# Nanobody variants against an Aeromonas helix-turn-helix domain-containing protein

Target sequence: MKEETTMSDEEIYFPNEVIWLQFEQGLSLLAAWRGNRGLSQAELADRLGISLGELVVMEQPDYQLTRQQLALLAEALNIQHEHLTD

Starting nanobody (VHH) sequence: AVQLQASGGGFVQPGGSLRLSCAASGFTSSIEIAGWFRQAPGKEREFVSYIKWSRPRTYYEDSVKGRFTISRDNSKNTVYLQMNSLRAEDTATYYCAARALRYSEVGGKFEVYWGQGTQVTVSS

In silico complex, binder last:
């Protein structure tokens, strides 16, 4: 358990596809991770228990995810909070 | 026109160091993130490092952690990659990229730009 330990933020790993989706297609970090996980917006919205429209707003380039949204997204996408805090 | 100019590549022996620079010009809004990618012959381009510009947070691919350091100079609109302890497997063409958030009447949009590469060759 446990150790996740006190590693610094600089050691967070990003799959190449997530980086590429951000740089090649200009997707928000959330949208890039969803694409990497192979989920449609409807599928991710269902996992979160929110509407499709709400997820579409959350994926816009200038949207600021709340702490609660970050926690739910990290769990739904099987990633860490730090993967979504740009 | 927006341009990114990468420079600083060269030949170096294993264990050596190089510093890459990527100077950005023509941006009408602030850079949001900038990064370095590399491509060895016959391989796909892969992520090396990127930096979130405003509060700078840095991210590194595992094989370069502890050896490479990305940084930026906001006054020169330039991102750097300090490469130490170079190894033969670091040989590649290195590309920089930058992304800026531009607002329009329809909302914010990320615009992404790539520089041409600079060659890094690590050989004994």
């Amino acid at each position: 358990m446990k150790e996740e330990t006190t590693m610094s933020d600089e050691e967070i790993y990003f799959p190449n596809e997530v980086i590429w989706l951000q740089f090649e297609q200009g997707l928000s970090l959330l949208a890039a991770w969803r694409g990497n996980r192979g989920l449609s917006q409807a599928e991710l919205a269902d996992r979160l228990g929110i509407s499709l429209g709400e997820l579409v707003v959350m994926e816009q380039p200038d949207y600021q995810l709340t702490r609660q949204q970050l926690a739910l997204l990290a769990e739904a996408l099987n990633i860490q909070h730090e993967h979504l805090t740009d | 026109a927006v341009q990114l100019q990468a420079s600083g590549g060269g030949f170096v022996q294993p264990g050596g160091s190089l510093r890459l620079s990527c100077a950005a010009s023509g941006f009408t809004s602030s850079i949001e993130i900038a990064g370095w990618f590399r491509q060895a012959p016959g391989k796909e381009r892969e992520f090396v490092s990127y930096i979130k510009w405003s509060r700078p947070r840095t991210y590194y691919e595992d094989s370069v952690k502890g050896r490479f350091t990305i940084s930026r100079d906001n006054s020169k609109n330039t991102v750097y990659l300090q490469m130490n302890s170079l190894r033969a497997e670091d040989t590649a063409t290195y590309y920089c990229a930058a992304r800026a958030l531009r607002y329009s009447e329809v909302g914010g949009k990320f615009e992404v730009y790539w520089g041409q590469g600079t060659q890094v060759t690590v050989s004994s």

The target was a helix-turn-helix domain-containing protein from Aeromonas, possibly represented here by a single domain. Residues were numbered sequentially along each chain, without an antibody numbering scheme. All structures and changes in binding came from computation, and none was measured.

The site centred on a target helix bearing Ile19, Trp20, Gln22 and Phe23. In the starting model, nanobody framework residues Phe37, Arg45, Phe47 and Trp114 lay against this helix, along with Ile33 of CDR1, Tyr50 of CDR2, and Ala97 and Val112 of CDR3. CDR2 also reached target Ile12, Phe14 and Asp86, while CDR3 met the target loops at Gly26–Ser28 and Pro61–Asp62. Each variant was compared with its parent, the best design at that point.

## CDR3 at the interface

Lys109→Ile replaced a CDR3 lysine that only grazed target Pro61. Predicted affinity rose, and the variant became the parent. The isoleucine was just as peripheral, so its own contacts did not explain the gain. Elsewhere, nanobody Ile33 met target Gln22 and nanobody Lys52 gained a hydrogen bond to the backbone of target Thr85, while nanobody Arg99 lost one to the Gln22 backbone. The benefit may have been indirect.

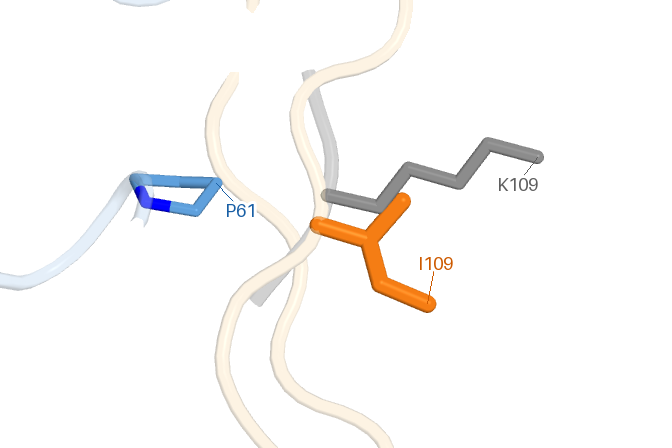
Lys109→Ile beside target Pro61, with the old side chain in gray, the new one in orange and the target in blue. Only one of the repeated predictions is pictured each time, with dashes for its possible hydrogen bonds; the text goes by what most predictions agree on, which may be fewer bonds.

Phe110→Tyr added a hydroxyl to a CDR3 ring that rested on target Gly26, Leu27, Ser28 and Pro61. Predicted affinity was essentially unchanged, and the parent was kept. Tyrosine touched the same residues, suggesting that the shared ring supplied the packing and the hydroxyl added little.

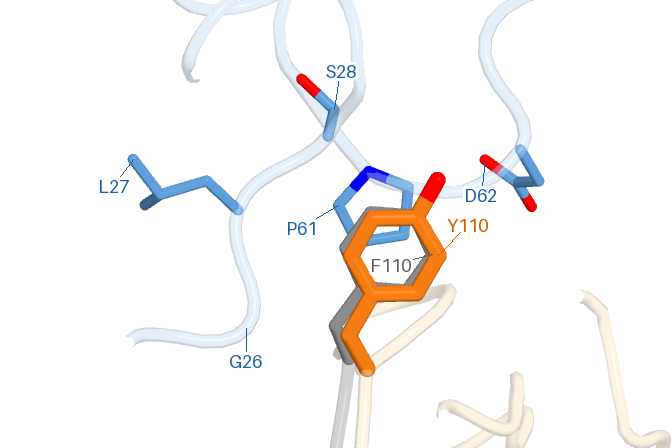
Phe110→Tyr with target Gly26, Leu27, Ser28, Pro61 and Asp62.

Phe110→Met exchanged the same ring, between target Gly26–Ser28 and Pro61, for a flexible chain. This variant was predicted to bind far more weakly and was discarded. Its complex could not be modelled reliably, so no new contacts could be assigned. Hydrophobic character alone was apparently insufficient here.

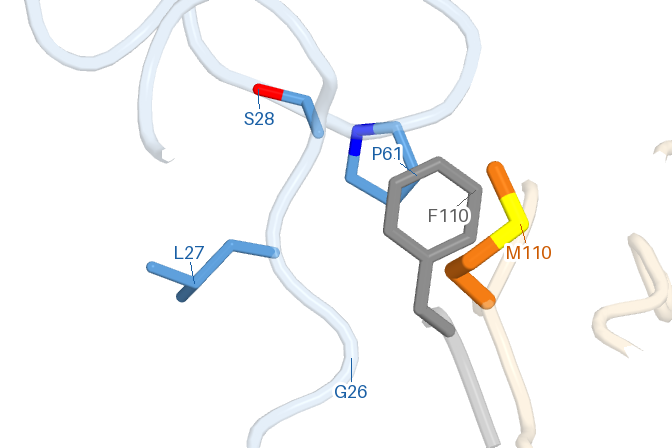
Phe110→Met with target Gly26, Leu27, Ser28 and Pro61.

At the base of CDR3, Ala97→Ser altered a small residue lying against target Phe23. Predicted affinity held steady, and alanine was retained. Serine preserved the contact, probably because it was small enough to fit the same space.

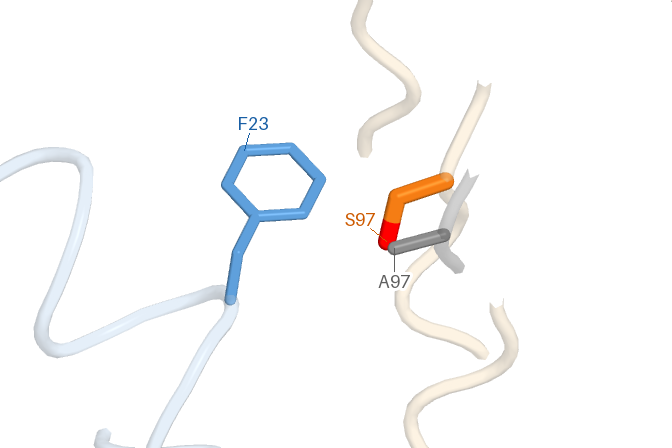
Ala97→Ser beside target Phe23.

Phe110→Val put a short, branched side chain in place of the ring spanning target Gly26–Ser28 and Pro61. Predicted affinity fell, and phenylalanine stayed. Valine reached Gly26 and Pro61 but not Leu27 or Ser28. Nanobody Ile33 also left target Gln22, and the hydrogen bond from nanobody Arg99 moved from the side chain of Gln22 to its backbone. A broad, flat ring seemed best suited to these loops, although the contacts did not explain why methionine fared worse than valine.

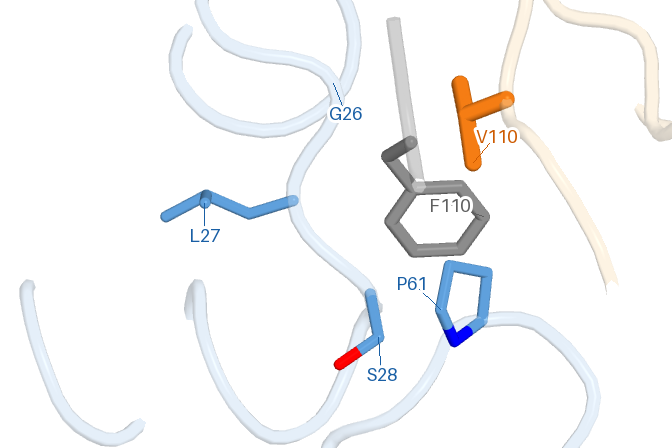
Phe110→Val with target Gly26, Leu27, Ser28 and Pro61.

Tyr103→Arg introduced a positive charge where a CDR3 tyrosine leaned on target Asp62. There was no appreciable change in predicted affinity, and the parent stood. Arginine made only glancing contact with Asp62, so the opposite charges apparently did not pair well enough to give a net benefit.

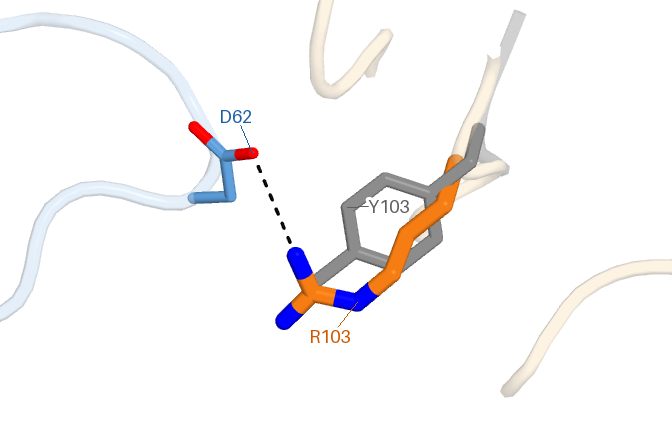
Tyr103→Arg beside target Asp62.

## The CDR1 and CDR2 surfaces

In CDR2, Tyr59→Glu placed an acid where the ring had touched target Ile12 and Phe14. The variant was predicted to bind about as tightly as the parent and was not adopted. Glutamate contacted target Phe14 and Ile19, nanobody Arg57 settled against Phe14, and nanobody Lys52 lost its hydrogen bond to target Thr85. These gains and losses may have offset one another.

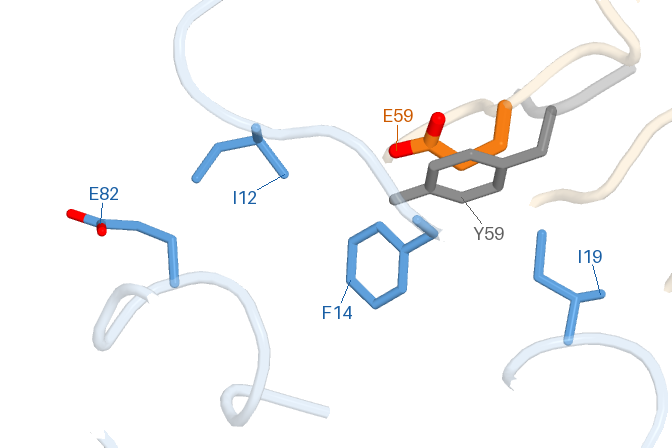
Tyr59→Glu with target Ile12, Phe14, Ile19 and Glu82.

Ala34→Ser modified a CDR1 residue that only brushed target Phe23. Predicted affinity stayed level, leaving the parent in place. Serine likewise had little contact with Phe23, and a new hydrogen bond from nanobody Lys52 to the backbone of target Asp86 brought no evident advantage. The small increase in size appeared easy to accommodate.

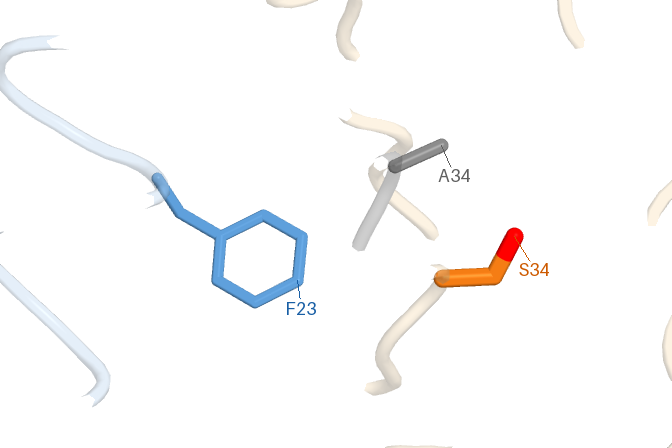
Ala34→Ser beside target Phe23.

Tyr59→Trp enlarged the CDR2 ring that lay on target Ile12 and Phe14. Predicted affinity scarcely moved, so tyrosine was kept. Tryptophan retained only the Phe14 contact, and the bond from nanobody Lys52 to target Thr85 was lost. Together with the glutamate variant, this suggested that position 59 tolerated quite different side chains.

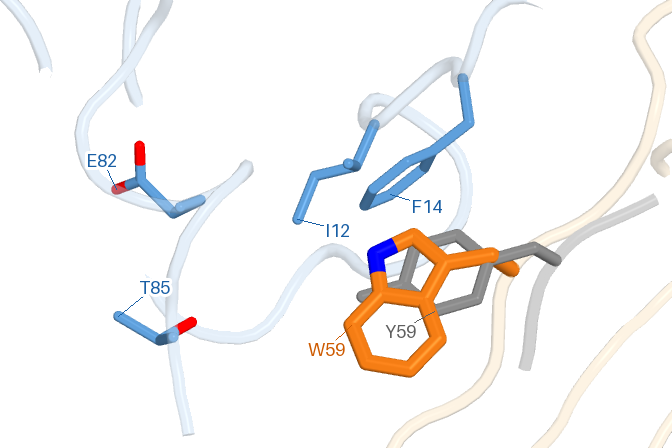
Tyr59→Trp with target Ile12, Phe14, Glu82 and Thr85.

Ile33→Ala shortened a CDR1 side chain in contact with target Gln22 and Phe23. Predicted affinity was comparable to that of the parent, which was retained. Alanine hardly reached Phe23, and nanobody Lys52 and Leu101 lost their interactions with target Thr85 and Pro61, respectively. New contacts may have compensated: nanobody Arg57 hydrogen-bonded to the Thr85 backbone, and the nanobody's own Asp62 met target Tyr13.

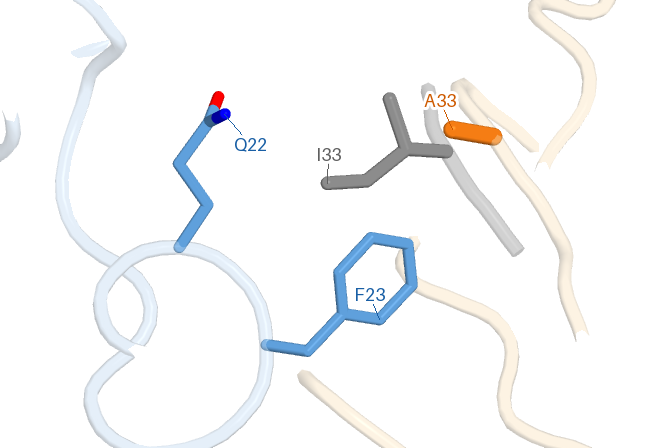
Ile33→Ala with target Gln22 and Phe23.

Ala34→Leu added hydrophobic bulk at the CDR1 position that skimmed target Phe23. Predicted affinity decreased, and the variant was set aside. Leucine found no stable target contact, and the nanobody shifted. The backbone of its Phe47 gained a hydrogen bond to target Asn16, but its Ile33 and Arg99 lost interactions with target Gln22, as did its Lys52 with target Thr85. Since serine was tolerated, leucine was probably too large for the local packing.

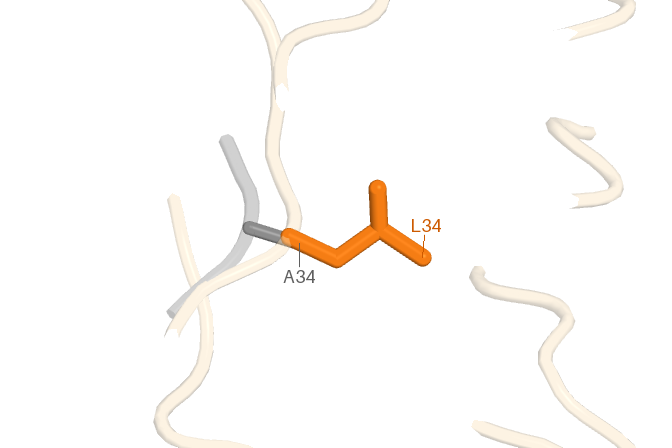
Ala34→Leu, with the parent superimposed on the new pose and no target residue near enough to be drawn.

## Around target Pro61 and Phe23

Gly108→Pro changed a CDR3 glycine that lightly touched target Pro61 and Asp62. The variant was predicted to bind more tightly and became the parent, carrying Ile109 with it. Proline packed against both target residues, and nanobody Tyr103 gained a hydrogen bond to target Asp62. The proline ring probably helped by adding contact surface and by restricting the loop to a suitable conformation.

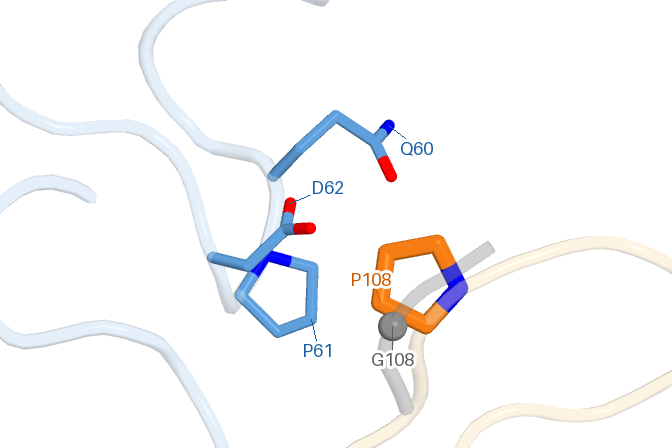
Gly108→Pro with target Gln60, Pro61 and Asp62.

Tyr50→Asn substituted a small amide for a CDR2 ring that, in this parent, rested on target Phe23. Predicted affinity fell sharply, and tyrosine was retained. Asparagine only grazed target Ile19 and Phe23. Nanobody Ile33 lost contact with target Gln22, and nanobody Arg99 lost both its Gln22 hydrogen bond and its packing on target Gly26. The short, polar side chain likely left the hydrophobic face of the helix poorly covered.

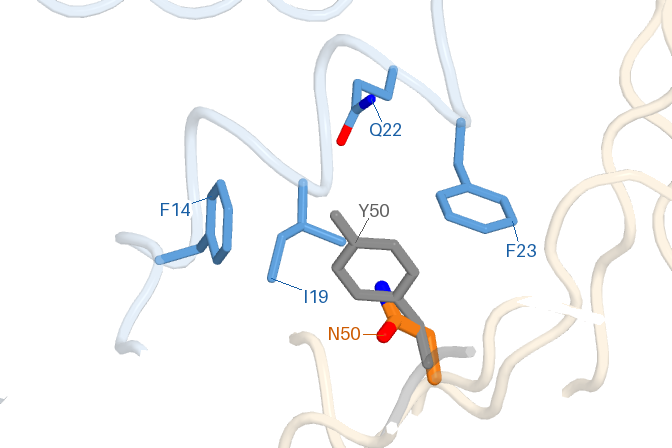
Tyr50→Asn with target Phe14, Ile19, Gln22 and Phe23.

Arg99→Asp reversed the charge of a CDR3 residue that lay against target Gly26 and hydrogen-bonded to Gln22 and the Leu27 backbone. A large decrease in predicted affinity followed, and the parent was kept. Aspartate made none of those interactions and touched only target Phe23. It presumably lacked both the reach and the hydrogen-bond donors that let arginine engage the end of the helix and the following loop.

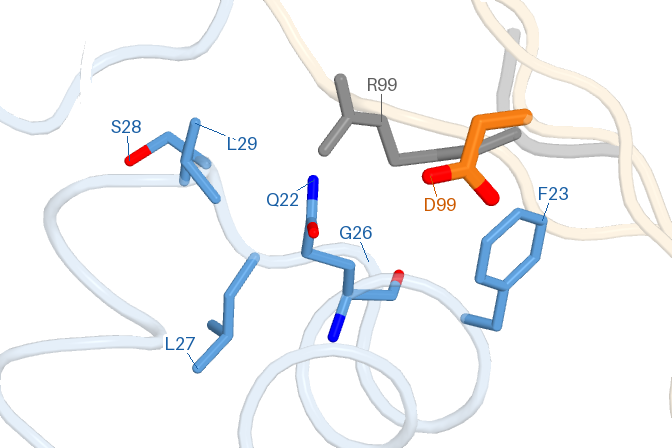
Arg99→Asp with target Gln22, Phe23, Gly26, Leu27, Ser28 and Leu29.

Ala97→Tyr installed an aromatic ring where the CDR3 methyl group met target Phe23. The variant was predicted to bind much more weakly and was not carried forward. Tyrosine touched Phe23 and hydrogen-bonded to its backbone, but the nanobody was displaced. Its Ile33 and Arg99 lost interactions with target Gln22, and Arg99 also left target Gly26. As serine had fitted here, crowding was the likely cause, outweighing the new bond.

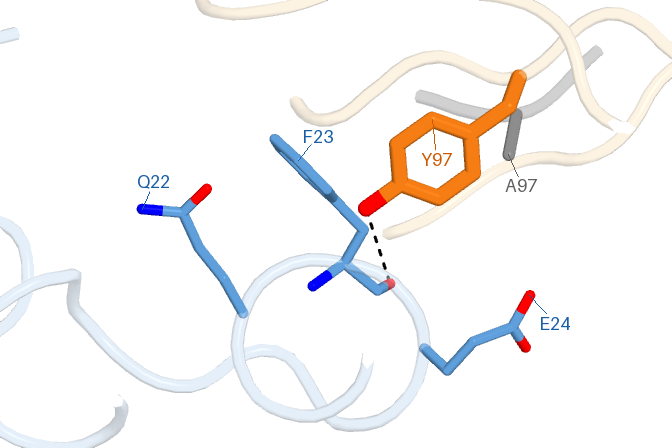
Ala97→Tyr with target Gln22, Phe23 and Glu24.

## CDR2 near target Ile12

Arg57→Phe exchanged a charged CDR2 side chain, in marginal contact with target Ile12, for a nonpolar ring. Predicted affinity increased greatly, and the substitution was kept. Phenylalanine packed against target Phe14, while nanobody Arg55 gained contacts with target Thr85 and Asp86, including a hydrogen bond to the Thr85 backbone. The ring probably suited this hydrophobic loop better than arginine had, and the Arg55 contacts may also have contributed.

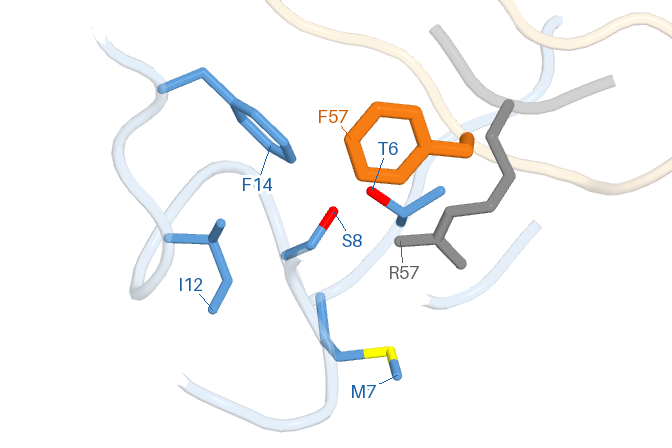
Arg57→Phe with target Thr6, Met7, Ser8, Ile12 and Phe14.

## The whole interface

The best design combined Lys109→Ile, Gly108→Pro and Arg57→Phe. It was predicted to bind far more tightly than the starting nanobody, and its interface was modelled with confidence.

Final nanobody sequence: AVQLQASGGGFVQPGGSLRLSCAASGFTSSIEIAGWFRQAPGKEREFVSYIKWSRPFTYYEDSVKGRFTISRDNSKNTVYLQMNSLRAEDTATYYCAARALRYSEVGPIFEVYWGQGTQVTVSS

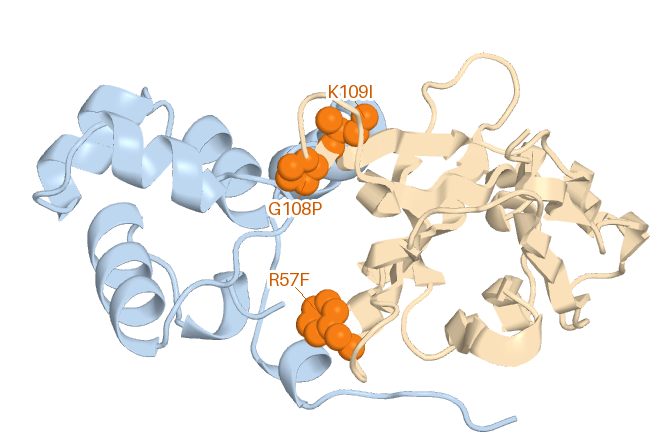
The final complex, with the target in pale blue, the nanobody in pale orange and the side chains that differ from the start as orange spheres.

Overall, the predictions favored a binder that covered target Ile19, Trp20 and Phe23 with aromatic side chains, including Tyr50 and the framework residues Phe37, Phe47 and Trp114, although the framework was not varied. Beside this core, they favored a long hydrogen-bond donor, Arg99, for target Gln22 and the Leu27 backbone, and phenylalanine or tyrosine at binder position 110 to bridge target Gly26–Ser28 and Pro61. At the edges, they preferred Phe57 against target Phe14, Pro108 against target Pro61 and Asp62, and, for less clear reasons, Ile109.

Binder positions 33, 59 and 103 tolerated the substitutions tried, whereas positions 34 and 97 were best kept small, as alanine or serine. The predictions argued against adding bulk at those two positions, removing the ring at 50 or 110, and placing a short acid at 99.